# Nanobody design against YmgB/AriR

The target is the biofilm development protein YmgB/AriR from an unclassified Enterobacter.

Target sequence: MENNAALPSHSYQNHLYALEAEKQIISDITRELRKIKSFVTNKDIILALIHCIEQEKDALRNDIYRRALEQVVQRTPDDI

Starting nanobody, numbered sequentially along the chain: QVQLQESGGGLVQAGGSLRLSCVASGRISSNSLMVWFRQAPGKERKFVAAIFKKTAFYAESVKGRFTISRDNAKNTVHLQMNSLKPEDTAVYYCHSLDMDTDKHYWGKGTQVTVSS

Modelled complex:
Amino acid sequence: MENNAALPSHSYQNHLYALEAEKQIISDITRELRKIKSFVTNKDIILALIHCIEQEKDALRNDIYRRALEQVVQRTPDDI
Amino acid sequence: QVQLQESGGGLVQAGGSLRLSCVASGRISSNSLMVWFRQAPGKERKFVAAIFKKTAFYAESVKGRFTISRDNAKNTVHLQMNSLKPEDTAVYYCHSLDMDTDKHYWGKGTQVTVSS
């Protein structure tokens, strides 16, 4: 996966805008993390999303990462 | 062991401002996610704002009106709330997640009431 927290291409980004992009990003990040971790937590996903937010310069894509991060943080106190 | 204490809540007219503070009694790691949640009567707890190191993010309903900030030296997090609306009425809770240990800490909450 590339620097954008495993979101590798322009074509992939356009596809995410055509679907519920924040849910797709969370699913993609979770899948990539499972390649290197036996158990992926909401904390792991939060850290990955923060990294994406810090590196993404396009305002529209950055906003999608922030919305995804909000969803994960919302559920984190109740989940593992 | 960390205890969180919120302050700065109260009654304010719509359009007004409040500044909430959350002070930790113990050391909070620089790798902690600090979060404000709020809960209106009969409603589920909702995310408001969070900060990790220098990165802040907000619920869409408060973006542009609320600002979260953090002073690690004082173990304090603030929520500046401007242009308050009756819909912002809730108990506001400070929450800490230590990213290294997975420990969660909650404050007891502070009431914010915005009258029309």
């Amino acid at each position: 996966m590339e620097n954008n927290a495993a979101l590798p291409s322009h074509s992939y980004q356009n596809h995410l805008y055509a679907l519920e992009a924040e849910k797709q990003i969370i699913s993609d990040i979770t899948r990539e993390l499972r390649k290197i971790k036996s158990f992926v937590t909401n904390k792991d996903i939060i850290l990955a999303l923060i990294h994406c937010i810090e590196q993404e310069k396009d305002a529209l894509r950055n906003d999608i990462y922030r919305r995804a991060l909000e969803q994960v943080v919302q559920r984190t106190p109740d989940d593992i | 062991q960390v205890q969180l204490q919120e302050s700065g809540g109260g009654l304010v007219q719509a359009g007004g401002s409040l500044r909430l503070s959350c002070v930790a009694s113990g050391r909070i790691s620089s790798n902690s996610l600090m979060v404000w949640f709020r809960q209106a009567p009969g409603k589920e707890r909702k995310f408001v704002a969070a900060i990790f190191k220098k990165t802040a993010f907000y619920a869409e309903s408060v973006k542009g009106r609320f600002t979260i900030s953090r002073d690690n030296a004082k173990n304090t997090v603030h929520l500046q709330m401007n242009s308050l609306k009756p819909e912002d009425t809730a108990v506001y809770y400070c929450h800490s997640l230590d990213m290294d240990t997975d420990k969660h800490y909650w404050g007891k909450g502070t009431q914010v009431t915005v009258s029309s």

All structures and binding effects described here are computed predictions, not experimental results.

## The CDR2 and CDR3 contacts

Q: Suppose someone swaps in Thr55→Leu/Asp100→Glu. Is that a predicted upgrade for binding?

A: Yes, an upgrade, and this design becomes the parent, the best so far and the base for further mutations. In CDR2, Thr55 hydrogen-bonds to target Glu54, whereas leucine packs against it. Nearby, binder Phe57 trades target Val73 for Ile53. Position 100 in CDR3 has no steady contact either way, so nonpolar packing by CDR2 is the likelier cause.

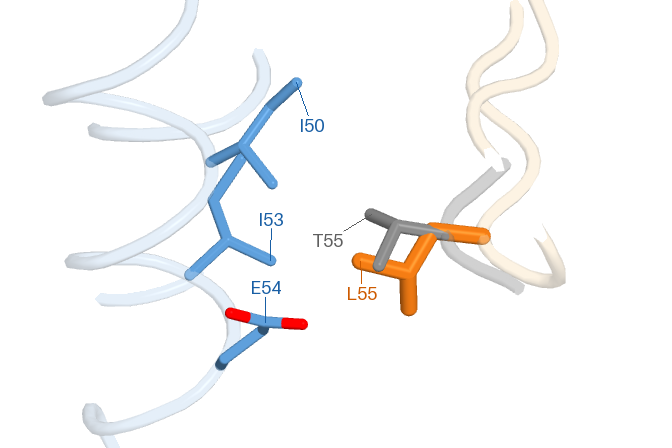
Thr55→Leu beside target Ile50, Ile53 and Glu54, with the old side chain gray, the new one orange and target residues blue. Throughout, dashed lines are the polar contacts of just the one model drawn; the text goes by what most predictions agree on, which may be fewer bonds.

Q: Is the Ala56→Ser/Ala59→Pro/Leu97→Phe variant predicted to strengthen or weaken binding?

A: Neither; predicted binding stays about the same, and the parent stands. In CDR3, Phe97 rests against target Lys43 and Thr76, where leucine only grazes the surface. In CDR2, position 56 loses its backbone hydrogen bond to target Arg66, and position 59 stays marginal. Gains and losses may cancel.

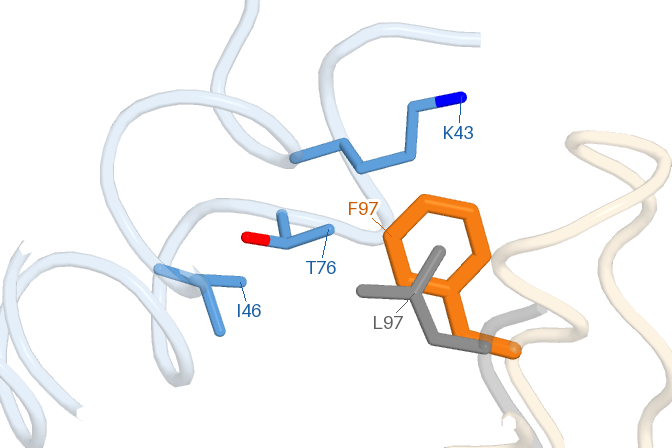
Leu97→Phe with target Lys43, Ile46 and Thr76.

Q: True or false: Phe57→Arg/Leu97→Tyr/His104→Phe strengthens predicted binding.

A: False; it gets far weaker, and no reliable pose emerges. In the parent, Phe57 lies against target Ile53, Arg66 and Leu69, and His104 in CDR3 meets target Thr76. Arginine at 57 would bring positive charge to a partly hydrophobic patch beside another arginine, a plausible problem, though any of the three mutations could contribute.

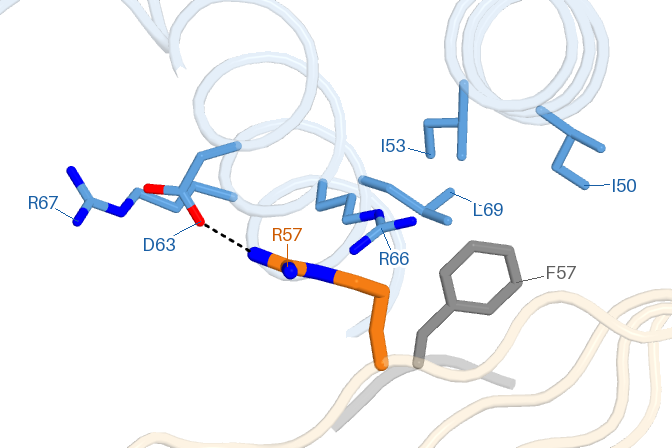
Phe57→Arg with target Ile50, Ile53, Asp63, Arg66, Arg67 and Leu69.

Q: Would Ala59→Val/Asp102→Asn be an upgrade for modelled binding?

A: No, more of a wash, so neither is kept. Asp102 in CDR3 packs against target Lys43 and forms a salt bridge with it, while neutral asparagine hardly reaches it. Val59, like alanine, just brushes target Glu70. The salt bridge appears dispensable, as charge pairs exposed to water often are.

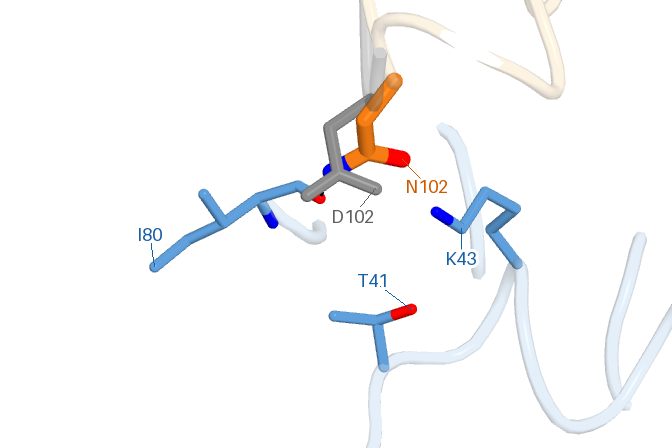
Asp102→Asn with target Thr41, Lys43 and Ile80.

Q: Is Phe52→Asn/Leu55→Phe predicted to strengthen or weaken binding?

A: Predicted to weaken it greatly. Phe52 in CDR2 covers target Ile50, and the smaller, polar asparagine largely lets go. Phe55 reaches target Ile50, Ile53, Arg66 and Leu69, but binder Phe57 loses Ile53 and binder Leu33 loses target Ile46. The ring at 55 apparently cannot make up for these losses.

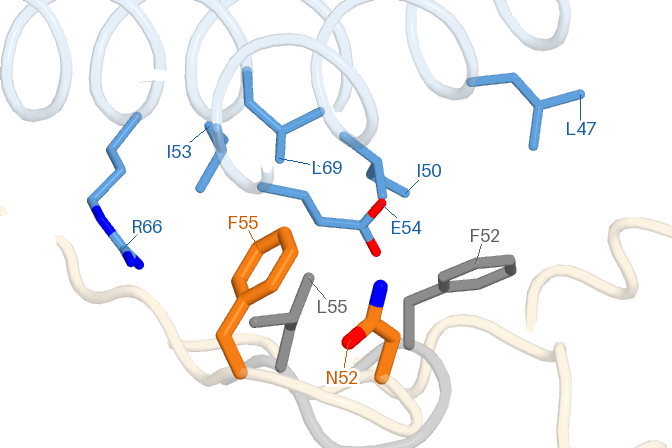
Leu55→Phe and Phe52→Asn with target Leu47, Ile50, Ile53, Glu54, Arg66 and Leu69.

## The base of CDR3 and the target's C-terminal loop

Q: True or false: His95→Glu/Asp102→Thr improves predicted binding.

A: False; it becomes much weaker. His95 packs against target Pro77, glutamate scarcely does, and framework Trp106 also loses that proline. Thr102 gives up the salt bridge to target Lys43, but that loss was tolerated with asparagine. Suspicion therefore falls on Glu95, a charge where a ring met a nonpolar surface.

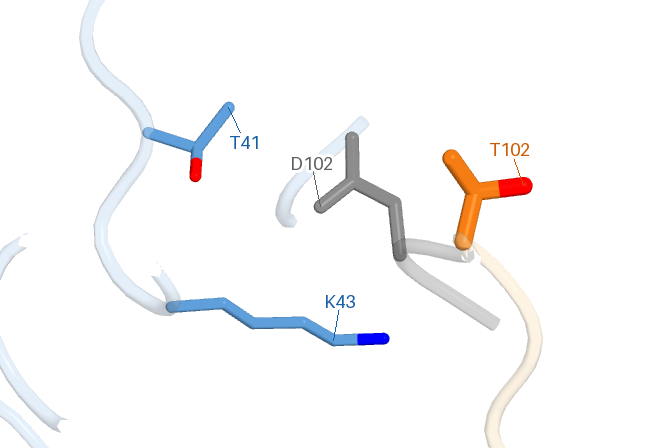
Asp102→Thr with target Thr41 and Lys43.

Q: Suppose someone swaps in His95→Pro alone. Is that a predicted upgrade?

A: No, a downgrade. The contact with target Pro77 disappears, and CDR3 seems to rearrange: the backbones of binder Asp98, Thr101 and Lys103 now hydrogen-bond to target Lys43, while Asp102 loses it. Proline restricts the backbone, so it may distort the loop as well as remove the histidine's packing.

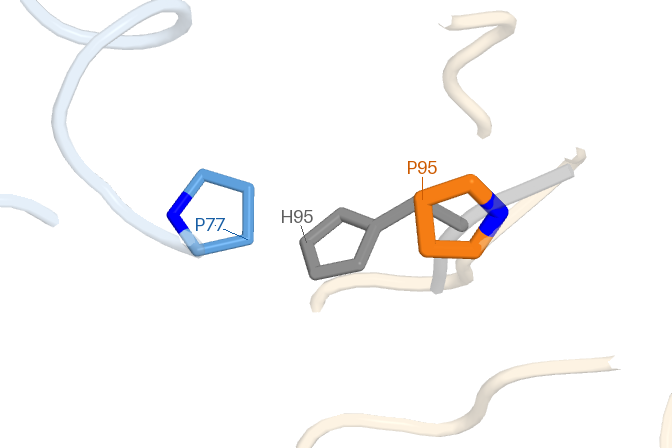
His95→Pro with target Pro77.

## CDR1, CDR2 and the target's hydrophobic face

Q: Is Leu33→Tyr/Leu97→Asp expected to strengthen or weaken binding?

A: Expected to weaken it severely, with no trustworthy pose. In the parent, Leu33 in CDR1 sits against target Ile46 and Val73, and Leu97 skims target Ile46 and Thr76. Tyrosine may crowd this area, or aspartate may pay a price for shedding water there; the two cannot be separated.

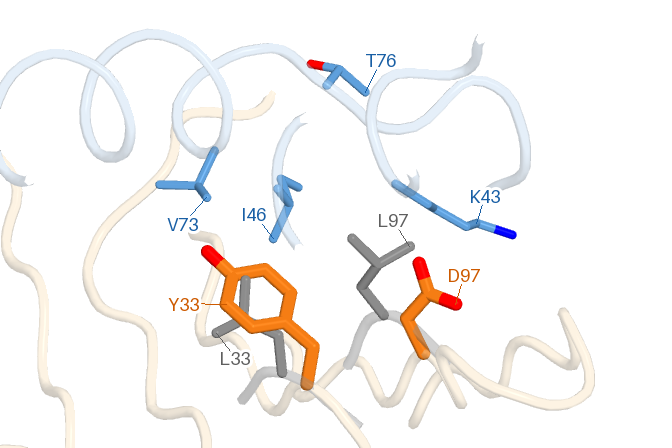
Leu33→Tyr and Leu97→Asp with target Lys43, Ile46, Val73 and Thr76.

Q: True or false: Leu33→Thr/Tyr58→Ile strengthens modelled binding.

A: False; it gets weaker. Thr33 keeps neither of leucine's contacts, and binder Asp102 loses target Lys43, although CDR2 picks up some packing elsewhere. Position 58 barely meets target Glu70 in either form, so the shorter, more polar side chain at 33 is the likelier cause.

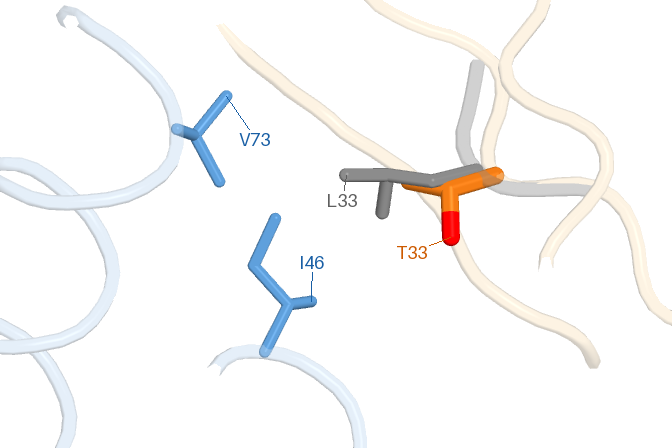
Leu33→Thr with target Ile46 and Val73.

Q: Would Leu55→Phe/Tyr58→Asn be a predicted upgrade?

A: No, about even, and the parent stays. Phe55 again leaves target Glu54 for Ile50, Ile53, Arg66 and Leu69, while position 58 remains peripheral. Binder Ala56 loses its hydrogen bond to Arg66, and Phe57 loses Ile53. Since Phe55 is tolerated here, the earlier drop probably came from Phe52→Asn.

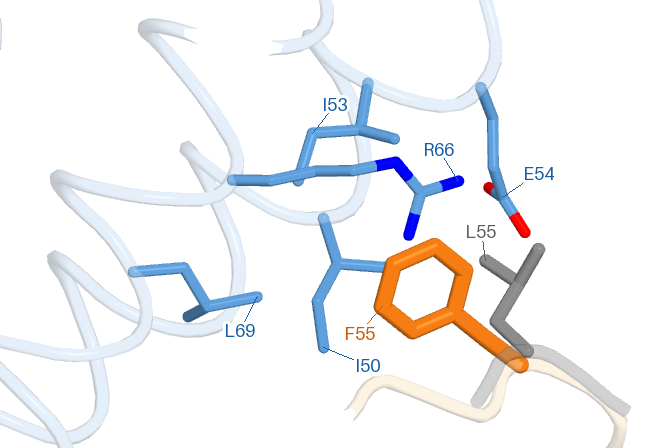
Leu55→Phe with target Ile50, Ile53, Glu54, Arg66 and Leu69.

Q: Is Asn31→Met/Ala56→Leu/Met99→Leu predicted to strengthen or weaken binding?

A: Predicted to strengthen it, and all three enter the new parent. Met31 in CDR1 brushes target Leu47, where asparagine has no steady contact. Leu56 keeps the backbone hydrogen bond to target Arg66. Leu99 in CDR3 holds target Lys43 and Ile46 but drops Leu47. Binder Leu55 shifts from target Glu54 to Ile53, and Leu33 loses Ile46. A snugger nonpolar fit is plausible, but the contacts single out no mutation.

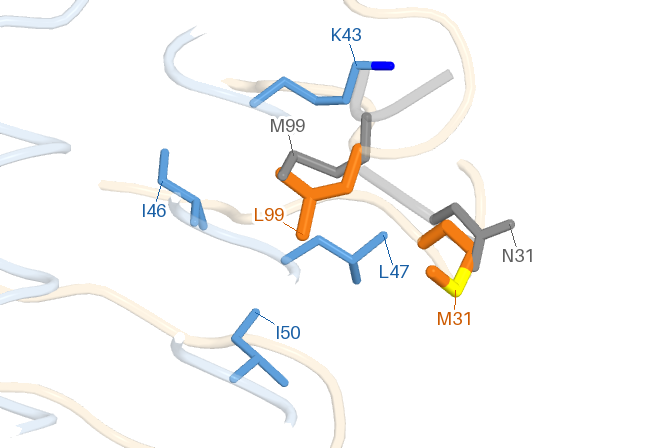
Met99→Leu and Asn31→Met with target Lys43, Ile46, Leu47 and Ile50.

Q: True or false: Leu56→Ala/Phe57→Val strengthens predicted binding.

A: False; it is essentially unchanged, so the parent remains. The hydrogen bond from 56 to target Arg66 survives, as it needs only the backbone. Val57 keeps Arg66 but loses target Ile53 and Leu69. Binder Leu55 and Leu99 gain target Ile50 and Leu47, respectively, perhaps compensating for the missing ring.

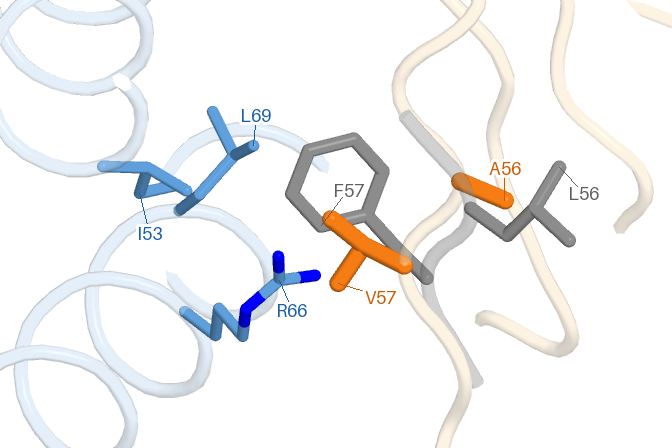
Phe57→Val and Leu56→Ala with target Ile53, Arg66 and Leu69.

Q: Suppose someone swaps in Ser30→Asp. Is that a predicted upgrade?

A: No, a wash, and it is not kept. This CDR1 position makes no steady target contact with either side chain, so the added charge probably just faces water.

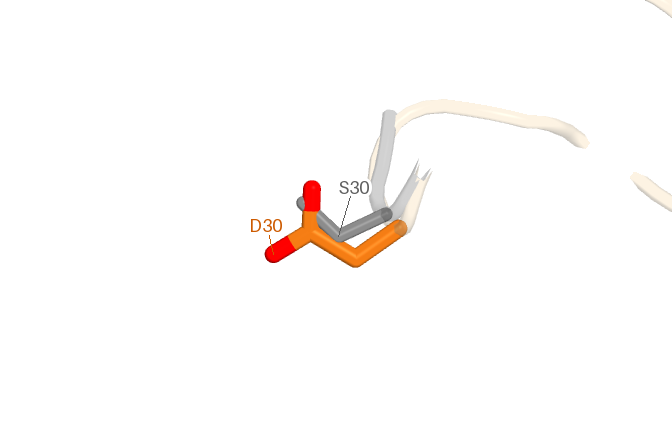
Ser30→Asp, with no target residue near enough to draw.

## Around target Lys43, and the interface rim

Q: Is Leu99→Tyr predicted to strengthen or weaken binding?

A: Predicted to weaken it sharply. Tyrosine hydrogen-bonds to the backbone of target Lys43 and packs against Lys43 and Leu47, but gives up Ile46. The salt bridge between binder Lys63 and target Asp63 also breaks. A rigid, polar-tipped ring probably fits worse than leucine, despite the new hydrogen bond.

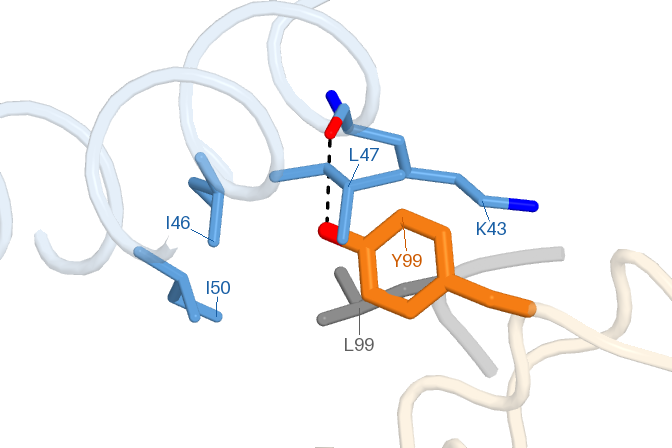
Leu99→Tyr with target Lys43, Ile46, Leu47 and Ile50.

Q: True or false: Leu97→His strengthens predicted binding.

A: True, it improves, giving a new parent. Leucine only grazes target Ile46, whereas histidine packs against target Lys43. Binder Arg45, His95 and Leu99 also gain packing with target Asp78, Thr76 and Leu47, respectively. A compact polar ring may suit the lysine's long chain and charged tip. Phe97 also reached Lys43 without a net gain, though in the company of other mutations.

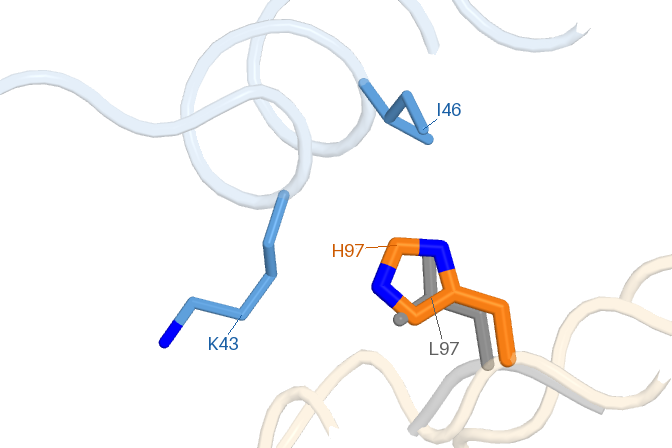
Leu97→His with target Lys43 and Ile46.

Q: Would Asp102→Trp be an upgrade for modelled binding?

A: No, a large downgrade. Tryptophan keeps target Lys43 and adds Thr41, and binder Phe37 and Trp106 gain target Pro77. However, framework Arg45 loses its hydrogen bond to the backbone of target Thr76 and its packing against Asp78, and binder His95 loses Thr76. The bulky ring may shift how the target's C-terminal loop is held.

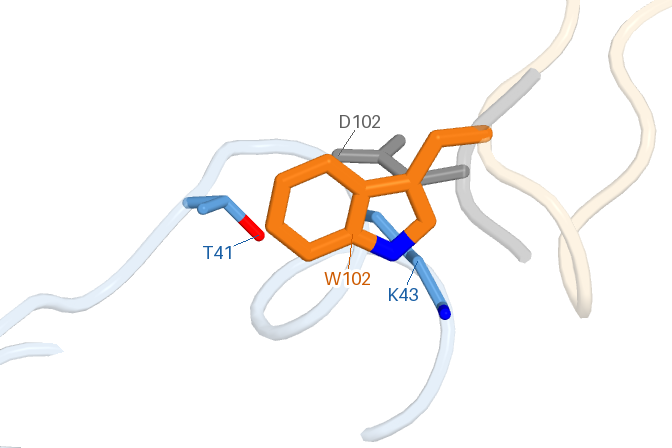
Asp102→Trp with target Thr41 and Lys43.

Q: Is Ala59→Asn predicted to strengthen or weaken binding?

A: Predicted to weaken it, so the parent stays. Alanine lightly touches target Glu70, and asparagine has no steady contact. So small a change does not explain the drop, especially as designs with proline or valine here held level.

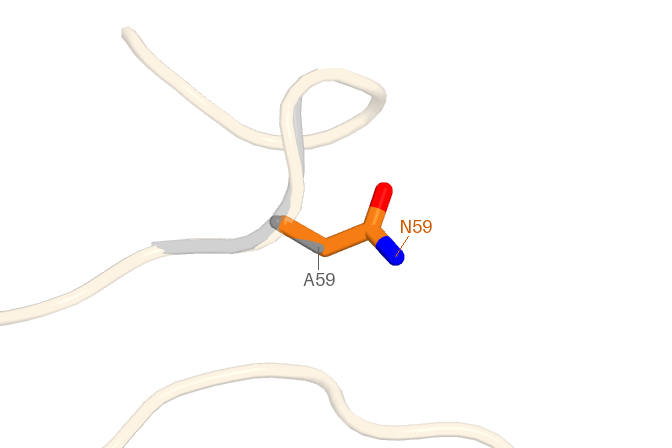
Ala59→Asn, with the old binder laid onto the new pose and no target residue near enough to draw.

## What the target wants

The best design carries Asn31→Met/Thr55→Leu/Ala56→Leu/Leu97→His/Met99→Leu/Asp100→Glu. It has a confidently modelled interface and is predicted to bind far better than the starting nanobody.

Final sequence: QVQLQESGGGLVQAGGSLRLSCVASGRISSMSLMVWFRQAPGKERKFVAAIFKKLLFYAESVKGRFTISRDNAKNTVHLQMNSLKPEDTAVYYCHSHDLETDKHYWGKGTQVTVSS

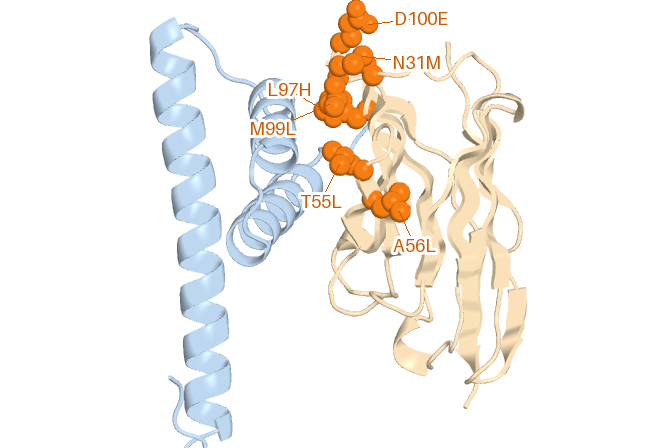
The final complex, with the target pale blue, the binder pale orange and side chains that differ from the start as orange spheres.

The predictions favor nonpolar cover for the target's helices: phenylalanine at binder position 52 on target Ile50, leucine at 55 on Ile53, and phenylalanine at 57 on Ile53, Arg66 and Leu69. Designs with Phe55 or Val57 can hold level. Position 56 binds target Arg66 through its backbone, with alanine or leucine.

In CDR3, they favor leucine at 99 against target Lys43, Ile46 and Leu47, histidine at 97 beside Lys43, and histidine at 95 against the C-terminal loop. Position 102 seems to need modest size more than charge.

The framework contacts are never mutated, so their preferences remain untested. Binder Val35, Phe37 and Phe47 surround target Val73, Arg45 holds target Gln74, Thr76 and Asp78, and Trp106 meets target Ile80.

The predictions argue against Tyr99, Trp102, Pro95 and Asn59, each unfavorable alone. Combined mutations also suggest keeping Leu33 and avoiding polar or charged replacements at 52 and 57, or acids at 95 and 97. Extra contacts are not enough when they come at the expense of the surrounding fit.